# Reading a Minibinder Against McrBC, One Mutation at a Time

Our target is a component of the McrBC 5-methylcytosine restriction system, a bacterial defense that cuts methylated DNA. The chain shown may be only one domain of it.

Target sequence: MDFLDEQRMCRLYEKFILEYYKKEHPEIKAAASQIPWQLDDDFNEMLPIMQTDIMLSHAGKTLIIDAKYYKHSLQQQYDSYSVHSGNLYQIFTYVKNKEVELKNQEHESVSGMLLYAKTKETVYPDHEYKMSGNTIAVRTLDLDKDFTEIKKQLDGIAEKYLSNYK

The starting design is an 80-residue minibinder built from helices.

Starting binder sequence: MILDKIEELVKEISELEIDEEDPSYVLYFLTVEIIKFFANYKISLEELAELLIEKLSKHNEKNVKIALEFVREFLREAER

Computed backbone of the complex, before any changes:
Amino acid sequence: MDFLDEQRMCRLYEKFILEYYKKEHPEIKAAASQIPWQLDDDFNEMLPIMQTDIMLSHAGKTLIIDAKYYKHSLQQQYDSYSVHSGNLYQIFTYVKNKEVELKNQEHESVSGMLLYAKTKETVYPDHEYKMSGNTIAVRTLDLDKDFTEIKKQLDGIAEKYLSNYK
Amino acid sequence: MILDKIEELVKEISELEIDEEDPSYVLYFLTVEIIKFFANYKISLEELAELLIEKLSKHNEKNVKIALEFVREFLREAER
């Protein structure tokens, strides 16, 4: 029961973030997207489809967001003294394959973000990592704020990762 | 109490100034409030959705009808 509700809440949270950027930032191309494996040959038999729910693109910059909602498991991701490795493996794989896909195009950067929903929990990581030439961010969206403050957080993400001005 | 908070939410929805052709703001607001209710109260999503449907159904404002349709769709998807 609670596990299924967590999955439903995660889908709702992902949908909210995607629709927010589609509506409030029309200059940003926001979509769910499939990311093809970048292979040295054309043999892709039995490879799974990589699919992300939130990909934002603007001005040659791409940000892949993996939105995470955990009602009861947020402390467990930190109990091992690290961000959950499966989440990191997934976002890193998406970012590297997207970077290779775009290498022959006018493109500046591909970044990844794990965006955790903060509700009642007290501590979340707020870090950036530089991984083999790409930025991987682990951020928190504080939903325990007025909607105006939630908008500022989402707008700030767009400004930091997708803005042409540095 | 959760029922009082739901009544406040229904009132807020009815008073929203929104583009009648674009329900996005109602969806943003309702989505955030559903997440907050689930985080703040020991309630299943099914129970929360049923309470919202009950309270929203008592009103006829256009924004409330939009919210009601969203919650009904959410509940149907959750049962799959």

How does it sit? Mostly on its second helix. There the binder's Y28 packs against the target's F16, Y20, E24 and F147, while V32 and I35 add greasy contacts to F16, F147, I150, M9, Y13 and L143. The binder's K36 hydrogen-bonds to the backbone of the target's K145, and F38 lies against D5, M9, Y69 and K71. Just before this helix, D22 forms a salt bridge with the target's K23. From the third helix, L45 meets D5, R8 and M9; from the fourth, F74 touches L12 and A78 touches R8.

Every structure and every binding effect discussed here comes from computation; nobody has measured them at the bench. We call the best design so far the template, and each mutant is compared with it.

## I35→M / K36→R

Two neighbors on the binder's second helix change together. In the template, I35 packs on the target's M9, Y13 and L143, and K36 hydrogen-bonds to the backbone of K145. Tell me plainly whether I35→M/K36→R helps or harms the binder's binding.

Prediction: neither, really. The template stays. M35 keeps all the old contacts and adds F16 and Y69, including a hydrogen bond from its own backbone to Y69. R36 now reaches the backbone of L143 instead of K145. The likely reason for the tie is that each swap preserves character: greasy for greasy, positive for positive.

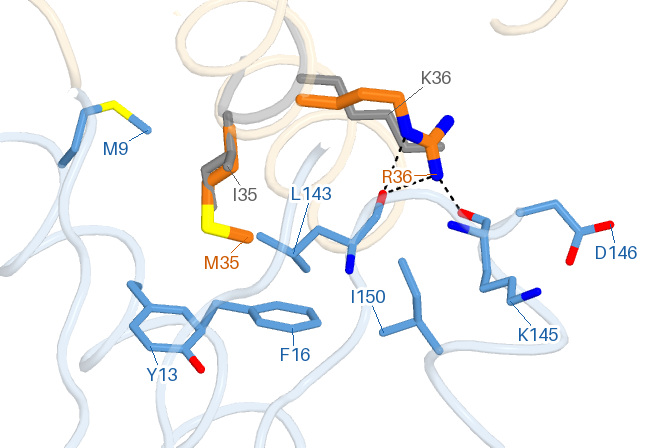
Close-up of I35→M/K36→R, with the old side chains in gray, the new ones in orange and target residues, including M9, Y13, F16, L143 and K145, in blue. Here and below, any dashes link polar atoms that lie close in one sampled model; some don't hold up in repeat predictions, and the text doesn't count them.

## E12→I

E12 sits on the binder's first helix and has no lasting contact with the target. What is the binding outcome of E12→I?

Prediction: no meaningful shift, so the template is unchanged. I12 finds no target contact either. Elsewhere the binder's N40 gains a hydrogen bond to the target's K120, without a visible benefit. A position this detached from the interface probably has little direct say in binding.

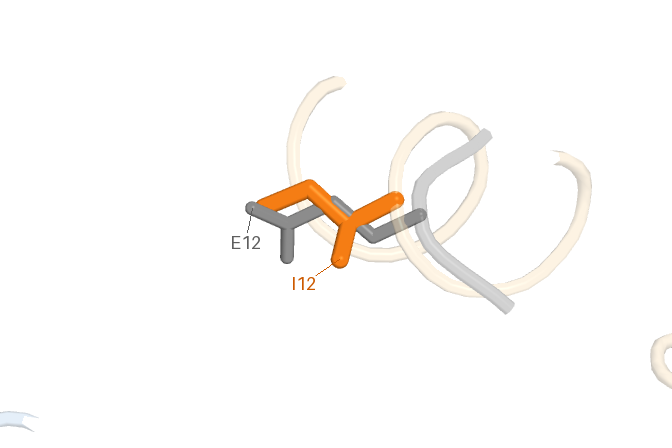
Close-up of E12→I, where no target residue is near enough to be drawn.

## K36→E

Back to K36 on the second helix, whose side chain hydrogen-bonds to the backbone of the target's K145. This mutation turns its charge from positive to negative. Where does the K36→E mutant stand relative to the template in terms of binding the target?

Prediction: behind the template, which we keep. E36 loses the bond to K145 and ends up near the target's D144, also negative. Repulsion between like charges is the probable cause. N40 again gains a hydrogen bond to K120, and again that does not lift the mutant.

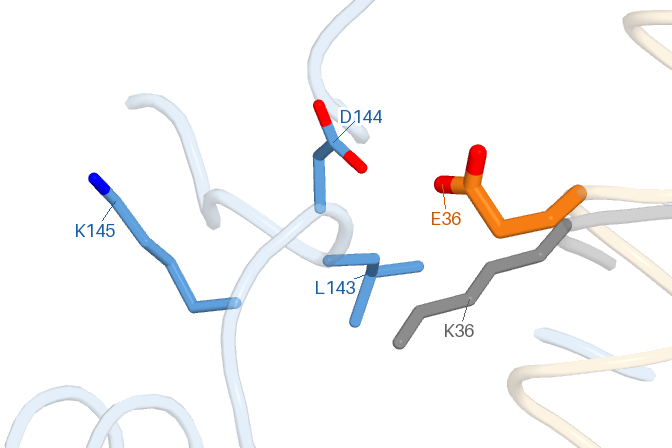
Close-up of K36→E beside the target's L143, D144 and K145.

## D22→E / K36→R

Now a pair that keeps both charges. The binder's D22, in the loop before the second helix, makes a salt bridge with the target's K23; K36 bonds to the backbone of K145. Is D22→E/K36→R harmful or helpful to the complex with the target?

Prediction: neither; roughly neutral. The template stands. E22 has no lasting contact, so the salt bridge is gone, and V32 no longer packs on F16. R36, however, bonds to the backbone of both L143 and K145. Perhaps that gain offsets the losses, but the pair cannot tell us which mutation does what.

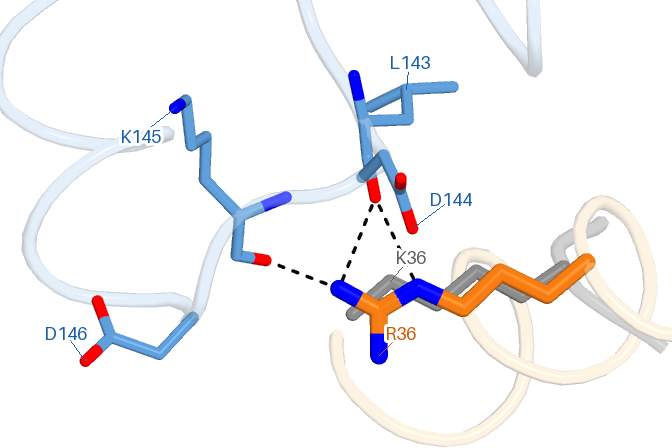
Close-up of K36→R from this double mutant, with the target's L143, D144, K145 and D146.

## A78→V

A78 lies near the end of the binder's fourth helix. It packs on the target's R8, and its backbone hydrogen-bonds to the same residue. Would the A78→V mutant bind the target better or worse than the template?

Prediction: better than the template. A78→V is carried forward. V78 keeps both contacts with R8, and its larger side chain may simply cover a little more of it. Farther away, Y28 gains a hydrogen bond to the target's E24, while V32 loses its contact with F147.

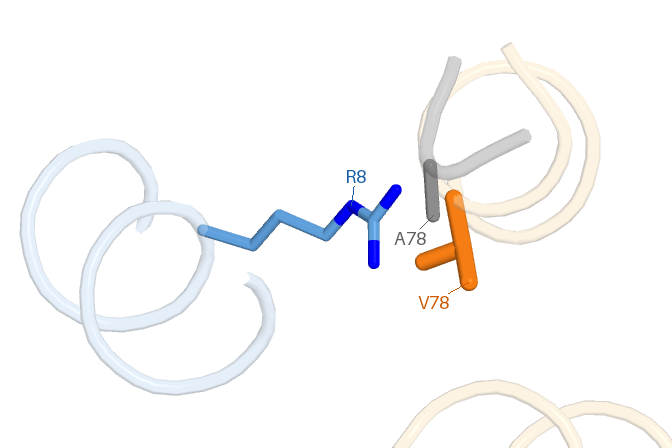
Close-up of A78→V against the target's R8.

## D22→E

Here D22→E is tried without a partner, on the new template. D22 holds its salt bridge with the target's K23, and the mutation lengthens the side chain while keeping its charge. Tell me plainly: does it help or harm?

Prediction: it harms. The template stays as it is. Yet E22 still forms the salt bridge with K23, so the listed contacts do not explain the drop. The preference for the shorter acid is worth noting, but its cause remains open.

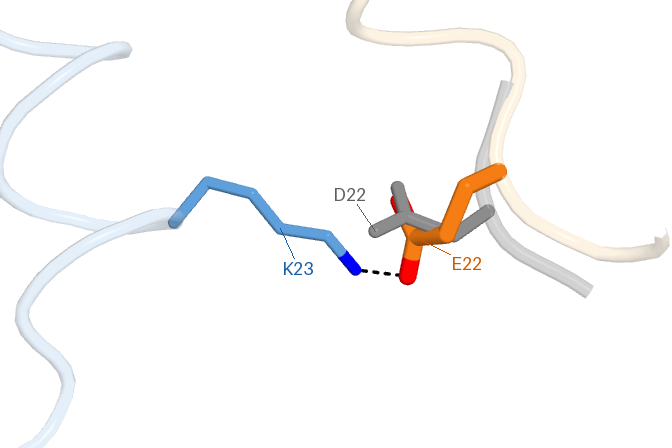
Close-up of D22→E and the target's K23.

## I35→T

I35, in the middle of the second helix, now packs on the target's M9, Y13, Y69 and L143. What is the binding outcome of I35→T?

Prediction: a reduction. I35 remains in the template. T35 still meets M9, Y69 and L143 but loses Y13, and Y28 gives up its hydrogen bond to E24. Threonine is more polar than isoleucine, a likely handicap among these mostly greasy neighbors. Methionine, which stays greasy, shows no such loss in its paired test.

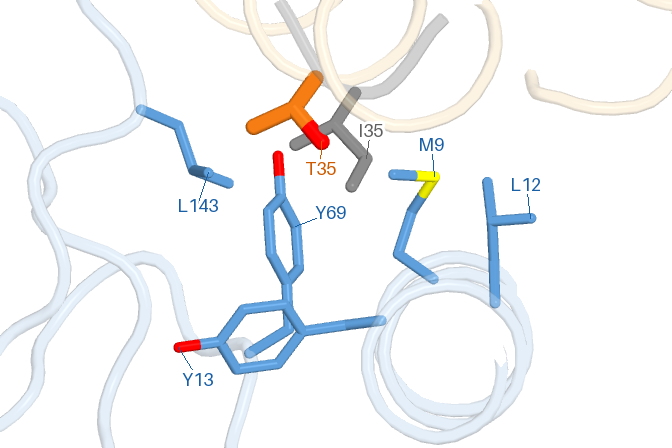
Close-up of I35→T among the target's M9, L12, Y13, Y69 and L143.

## Y28→G / K36→R

Y28 is the most connected side chain on the second helix: it packs on the target's F16, Y20, E24 and F147 and hydrogen-bonds to E24. K36 has only light contact with L143, D144 and K145 in this template. Where does the Y28→G/K36→R mutant stand relative to the template?

Prediction: far behind the template, which is retained. The model cannot settle on a trustworthy placement for this mutant, so there are no new contacts to read. Glycine has no side chain to replace the tyrosine ring, which is the likelier source of trouble, since K36→R is roughly neutral in two other pairs. Still, neither mutation is tested alone here.

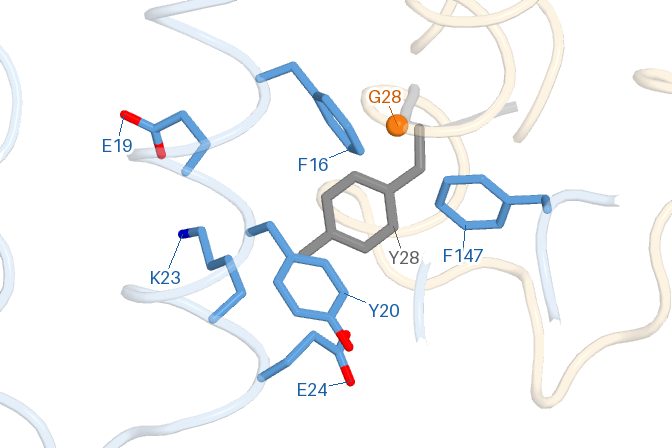
Close-up of Y28→G, with the target's F16, E19, Y20, K23, E24 and F147.

## F29→I

F29 is next door to Y28 on the second helix, yet it has no lasting contact with the target. Is F29→I harmful or helpful to the complex?

Prediction: helpful, and by a large margin. F29→I joins the template. I29 does not touch the target either. The one gain listed is a salt bridge between the binder's K36 and the target's D144. Opposite charges attract, so that may contribute, but the contacts alone hardly account for so large a change.

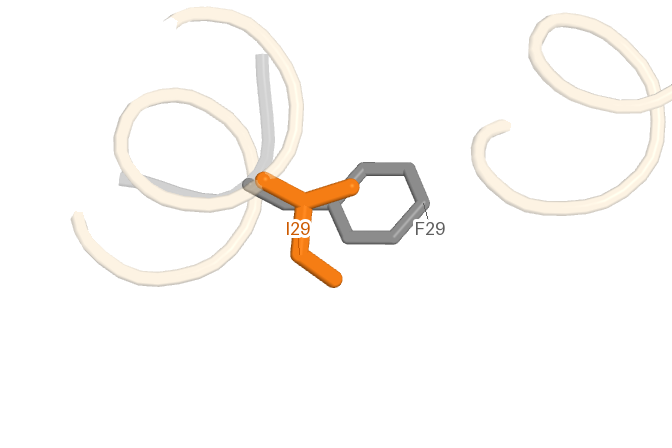
Close-up of F29→I, where no target residue is near enough to be drawn.

## T31→S

T31, on the second helix, packs on the target's L12 and F16. The mutation trims it slightly and keeps it polar. Would the T31→S mutant bind better or worse than the template?

Prediction: neither; about the same. T31 stays. S31 keeps F16 and drops L12, while I35 picks L12 up. The new salt bridge from K36 to D144 disappears. With so small a change in size, a near tie is unsurprising.

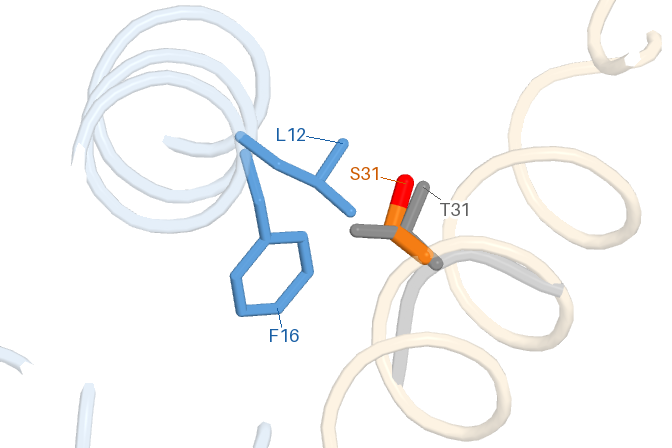
Close-up of T31→S beside the target's L12 and F16.

## V32→G / N40→K

Two more positions on the second helix. V32 packs on the target's F16 and I150; N40, at the far end, makes only light contact with K120. Tell me plainly whether V32→G/N40→K helps or harms the binder's binding.

Prediction: it helps. Both mutations enter the template. G32 keeps only a faint touch on F16 and F147, and K40 has no lasting contact. Meanwhile S24 gains packing and a hydrogen bond with the target's E19, and Y25 moves from F147 to K23. T31 and I34 both lose L12. Better contacts around S24 may be part of the answer, but the pair does not reveal which mutation earns the gain.

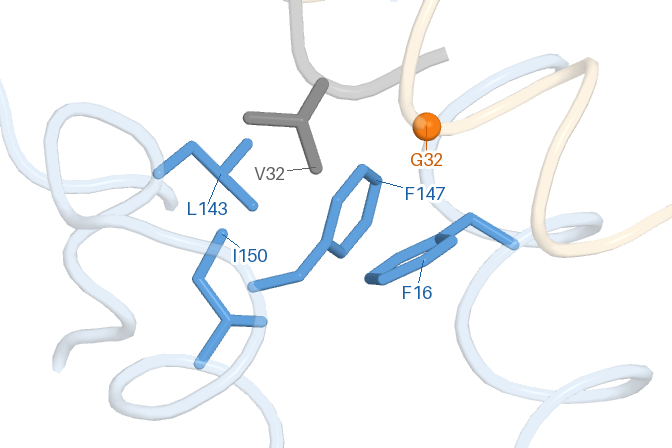
Close-up of V32→G from this double mutant, with the target's F16, L143, F147 and I150.

## S24→D

S24 opens the second helix. In the new template it hydrogen-bonds to the target's E19 and packs on E19 and K23. What is the binding outcome of S24→D?

Prediction: a large reduction. S24 stays. The model no longer offers a dependable pose, so D24's contacts cannot be read. Placing a negative charge where serine meets the negative E19 probably invites repulsion, even with the positive K23 nearby.

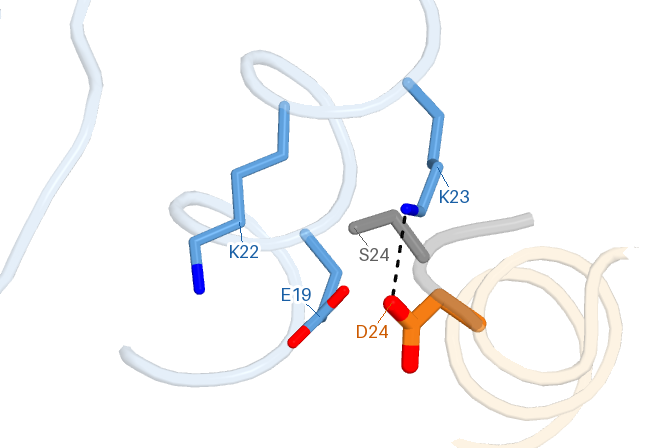
Close-up of S24→D near the target's E19, K22 and K23.

## E17→Q / Y25→D

E17 sits in a loop with no lasting target contact; Y25, on the second helix, packs on the target's K23. Where does the E17→Q/Y25→D mutant stand relative to the template?

Prediction: far behind it. The template holds. Once more, no reliable pose emerges. Losing the aromatic ring at 25 is the natural suspect, since E17 touches nothing, but the pair leaves that unproven. An acid facing K23 evidently does not rescue the mutant.

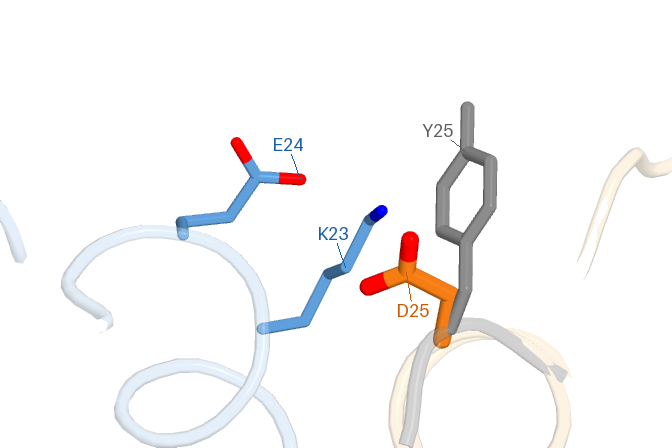
Close-up of Y25→D, the mutant laid onto the earlier design's pose, with the target's K23 and E24.

## L45→K

L45, on the third helix, packs on the target's R8 and M9. Is L45→K harmful or helpful to the complex?

Prediction: harmful, strongly so. L45 is kept. The modelled placement is too uncertain to yield contacts for K45. The mutation swaps a greasy side chain for a positive one beside R8, itself positive, so both lost greasy contact and repulsion are plausible causes.

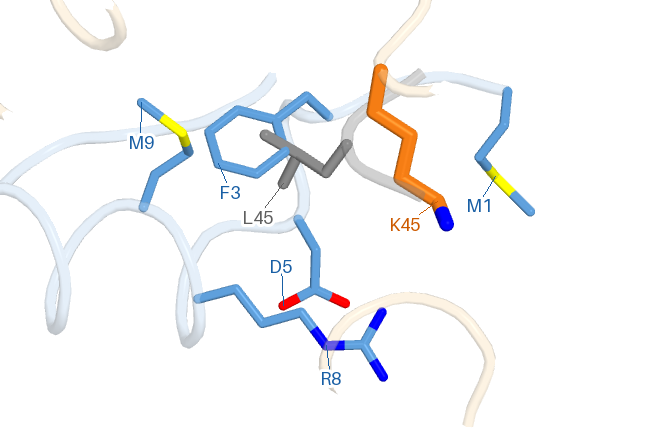
Close-up of L45→K near the target's M1, F3, D5, R8 and M9.

## K36→Y / F74→W

K36 now hydrogen-bonds to the backbone of the target's L143 and K145 and packs on F147. F74, on the fourth helix, packs on R8 and L12. Would the K36→Y/F74→W mutant bind better or worse than the template?

Prediction: far worse, so the template remains. Y36 has no lasting contact, and W74 keeps L12 but loses R8. T31 and I34 gain L12, and I35 gains F16, yet S24 loses E19 and K23, and Y28 loses K151. Removing the positive charge at 36 may matter, but the blame cannot be divided between the two mutations.

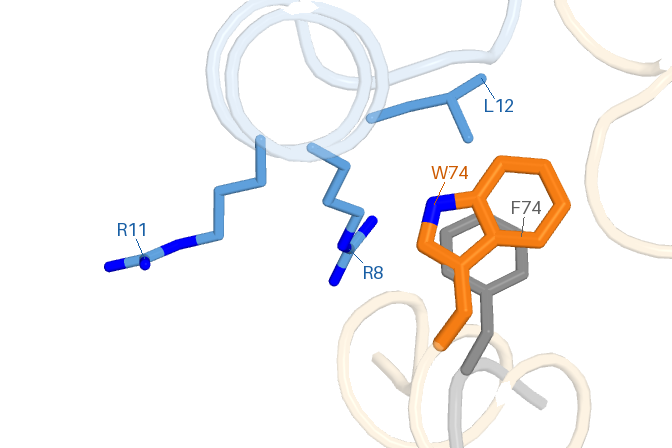
Close-up of F74→W from this double mutant, with the target's R8, R11 and L12.

## Y25→S / E33→P

Y25 packs on the target's K23, and E33, farther along the same helix, packs on F147. Tell me plainly whether Y25→S/E33→P helps or harms.

Prediction: it harms, badly. Neither mutation is kept. S25 and P33 both lack lasting contacts. S24 loses E19, and Y28 loses K151 and its hydrogen bond to E24; new contacts from T31 to L12 and from F38 to D5 and Y69 do not compensate. Proline commonly disrupts helices, and serine lacks tyrosine's ring, so either mutation could be responsible.

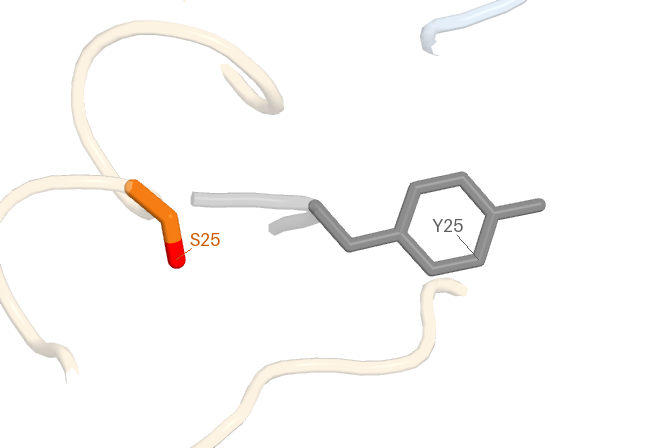
Close-up of Y25→S, with the old binder laid onto the new pose and no target residue near enough to be drawn.

## A39→G

A39, late in the second helix, has no lasting contact with the target in this template. What is the binding outcome of A39→G?

Prediction: no meaningful shift. A39 stays. G39 touches nothing either, and the change in size is tiny, which fits the tie.

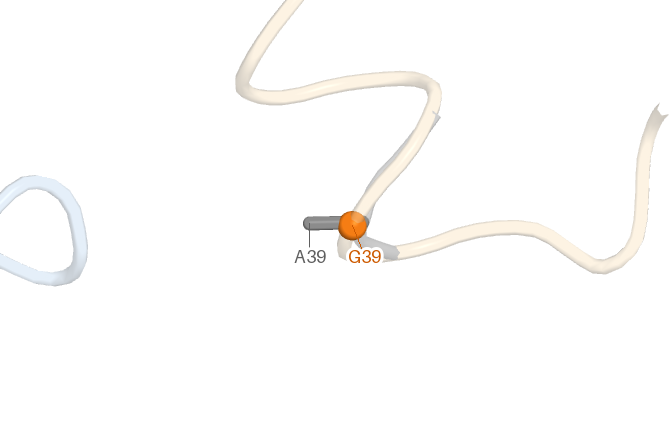
Close-up of A39→G, where no target residue is near enough to be drawn.

## The design that stands

The best design overall is the template formed by A78→V, F29→I and V32→G/N40→K. Its predicted binding is far better than the starting design's, and its modelled interface is confident.

Final binder sequence: MILDKIEELVKEISELEIDEEDPSYVLYILTGEIIKFFAKYKISLEELAELLIEKLSKHNEKNVKIALEFVREFLREVER

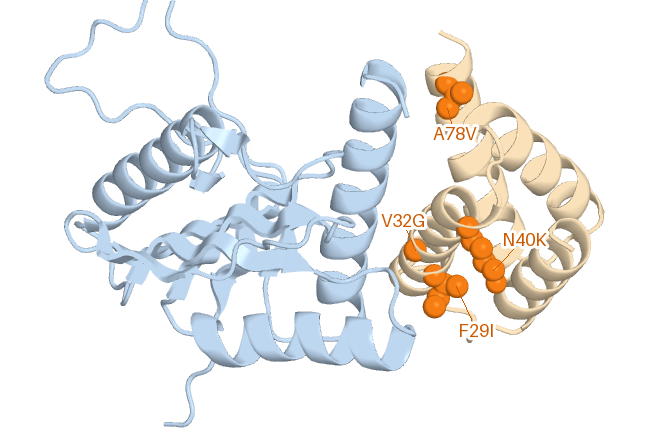
The whole final complex, target in pale blue and binder in pale orange, with side chains that differ from the start shown as orange spheres.

## What does this target want from a binder?

The predictions favor a second helix that carries most of the interface. Near its start, they favor a small, uncharged polar residue at 24, beside the target's E19, and advise against an acid there. At 25 and 28 they favor tyrosine, facing K23 and the F16, Y20 and E24 region; every replacement tried fares far worse, though always alongside a second mutation.

At 35 the target's M9, L12 and Y13 call for a greasy side chain: threonine loses ground, while methionine holds level in a pair. At 36, near D144 and the backbone of L143 and K145, a positive side chain looks best. Glutamate is worse, and tyrosine fails in a pair.

On the other helices, the predictions favor leucine at 45, against R8 and M9, and valine at 78, against R8. Phenylalanine at 74 is worth keeping, though its only test is shared. In the loop, aspartate at 22 looks safer than glutamate, for reasons the contacts do not show.

Finally, do not ignore residues that never touch the target. Changes at 12 and 39 hardly matter, yet F29→I brings a large predicted gain. Contacts are a good guide to this interface, but not a complete one.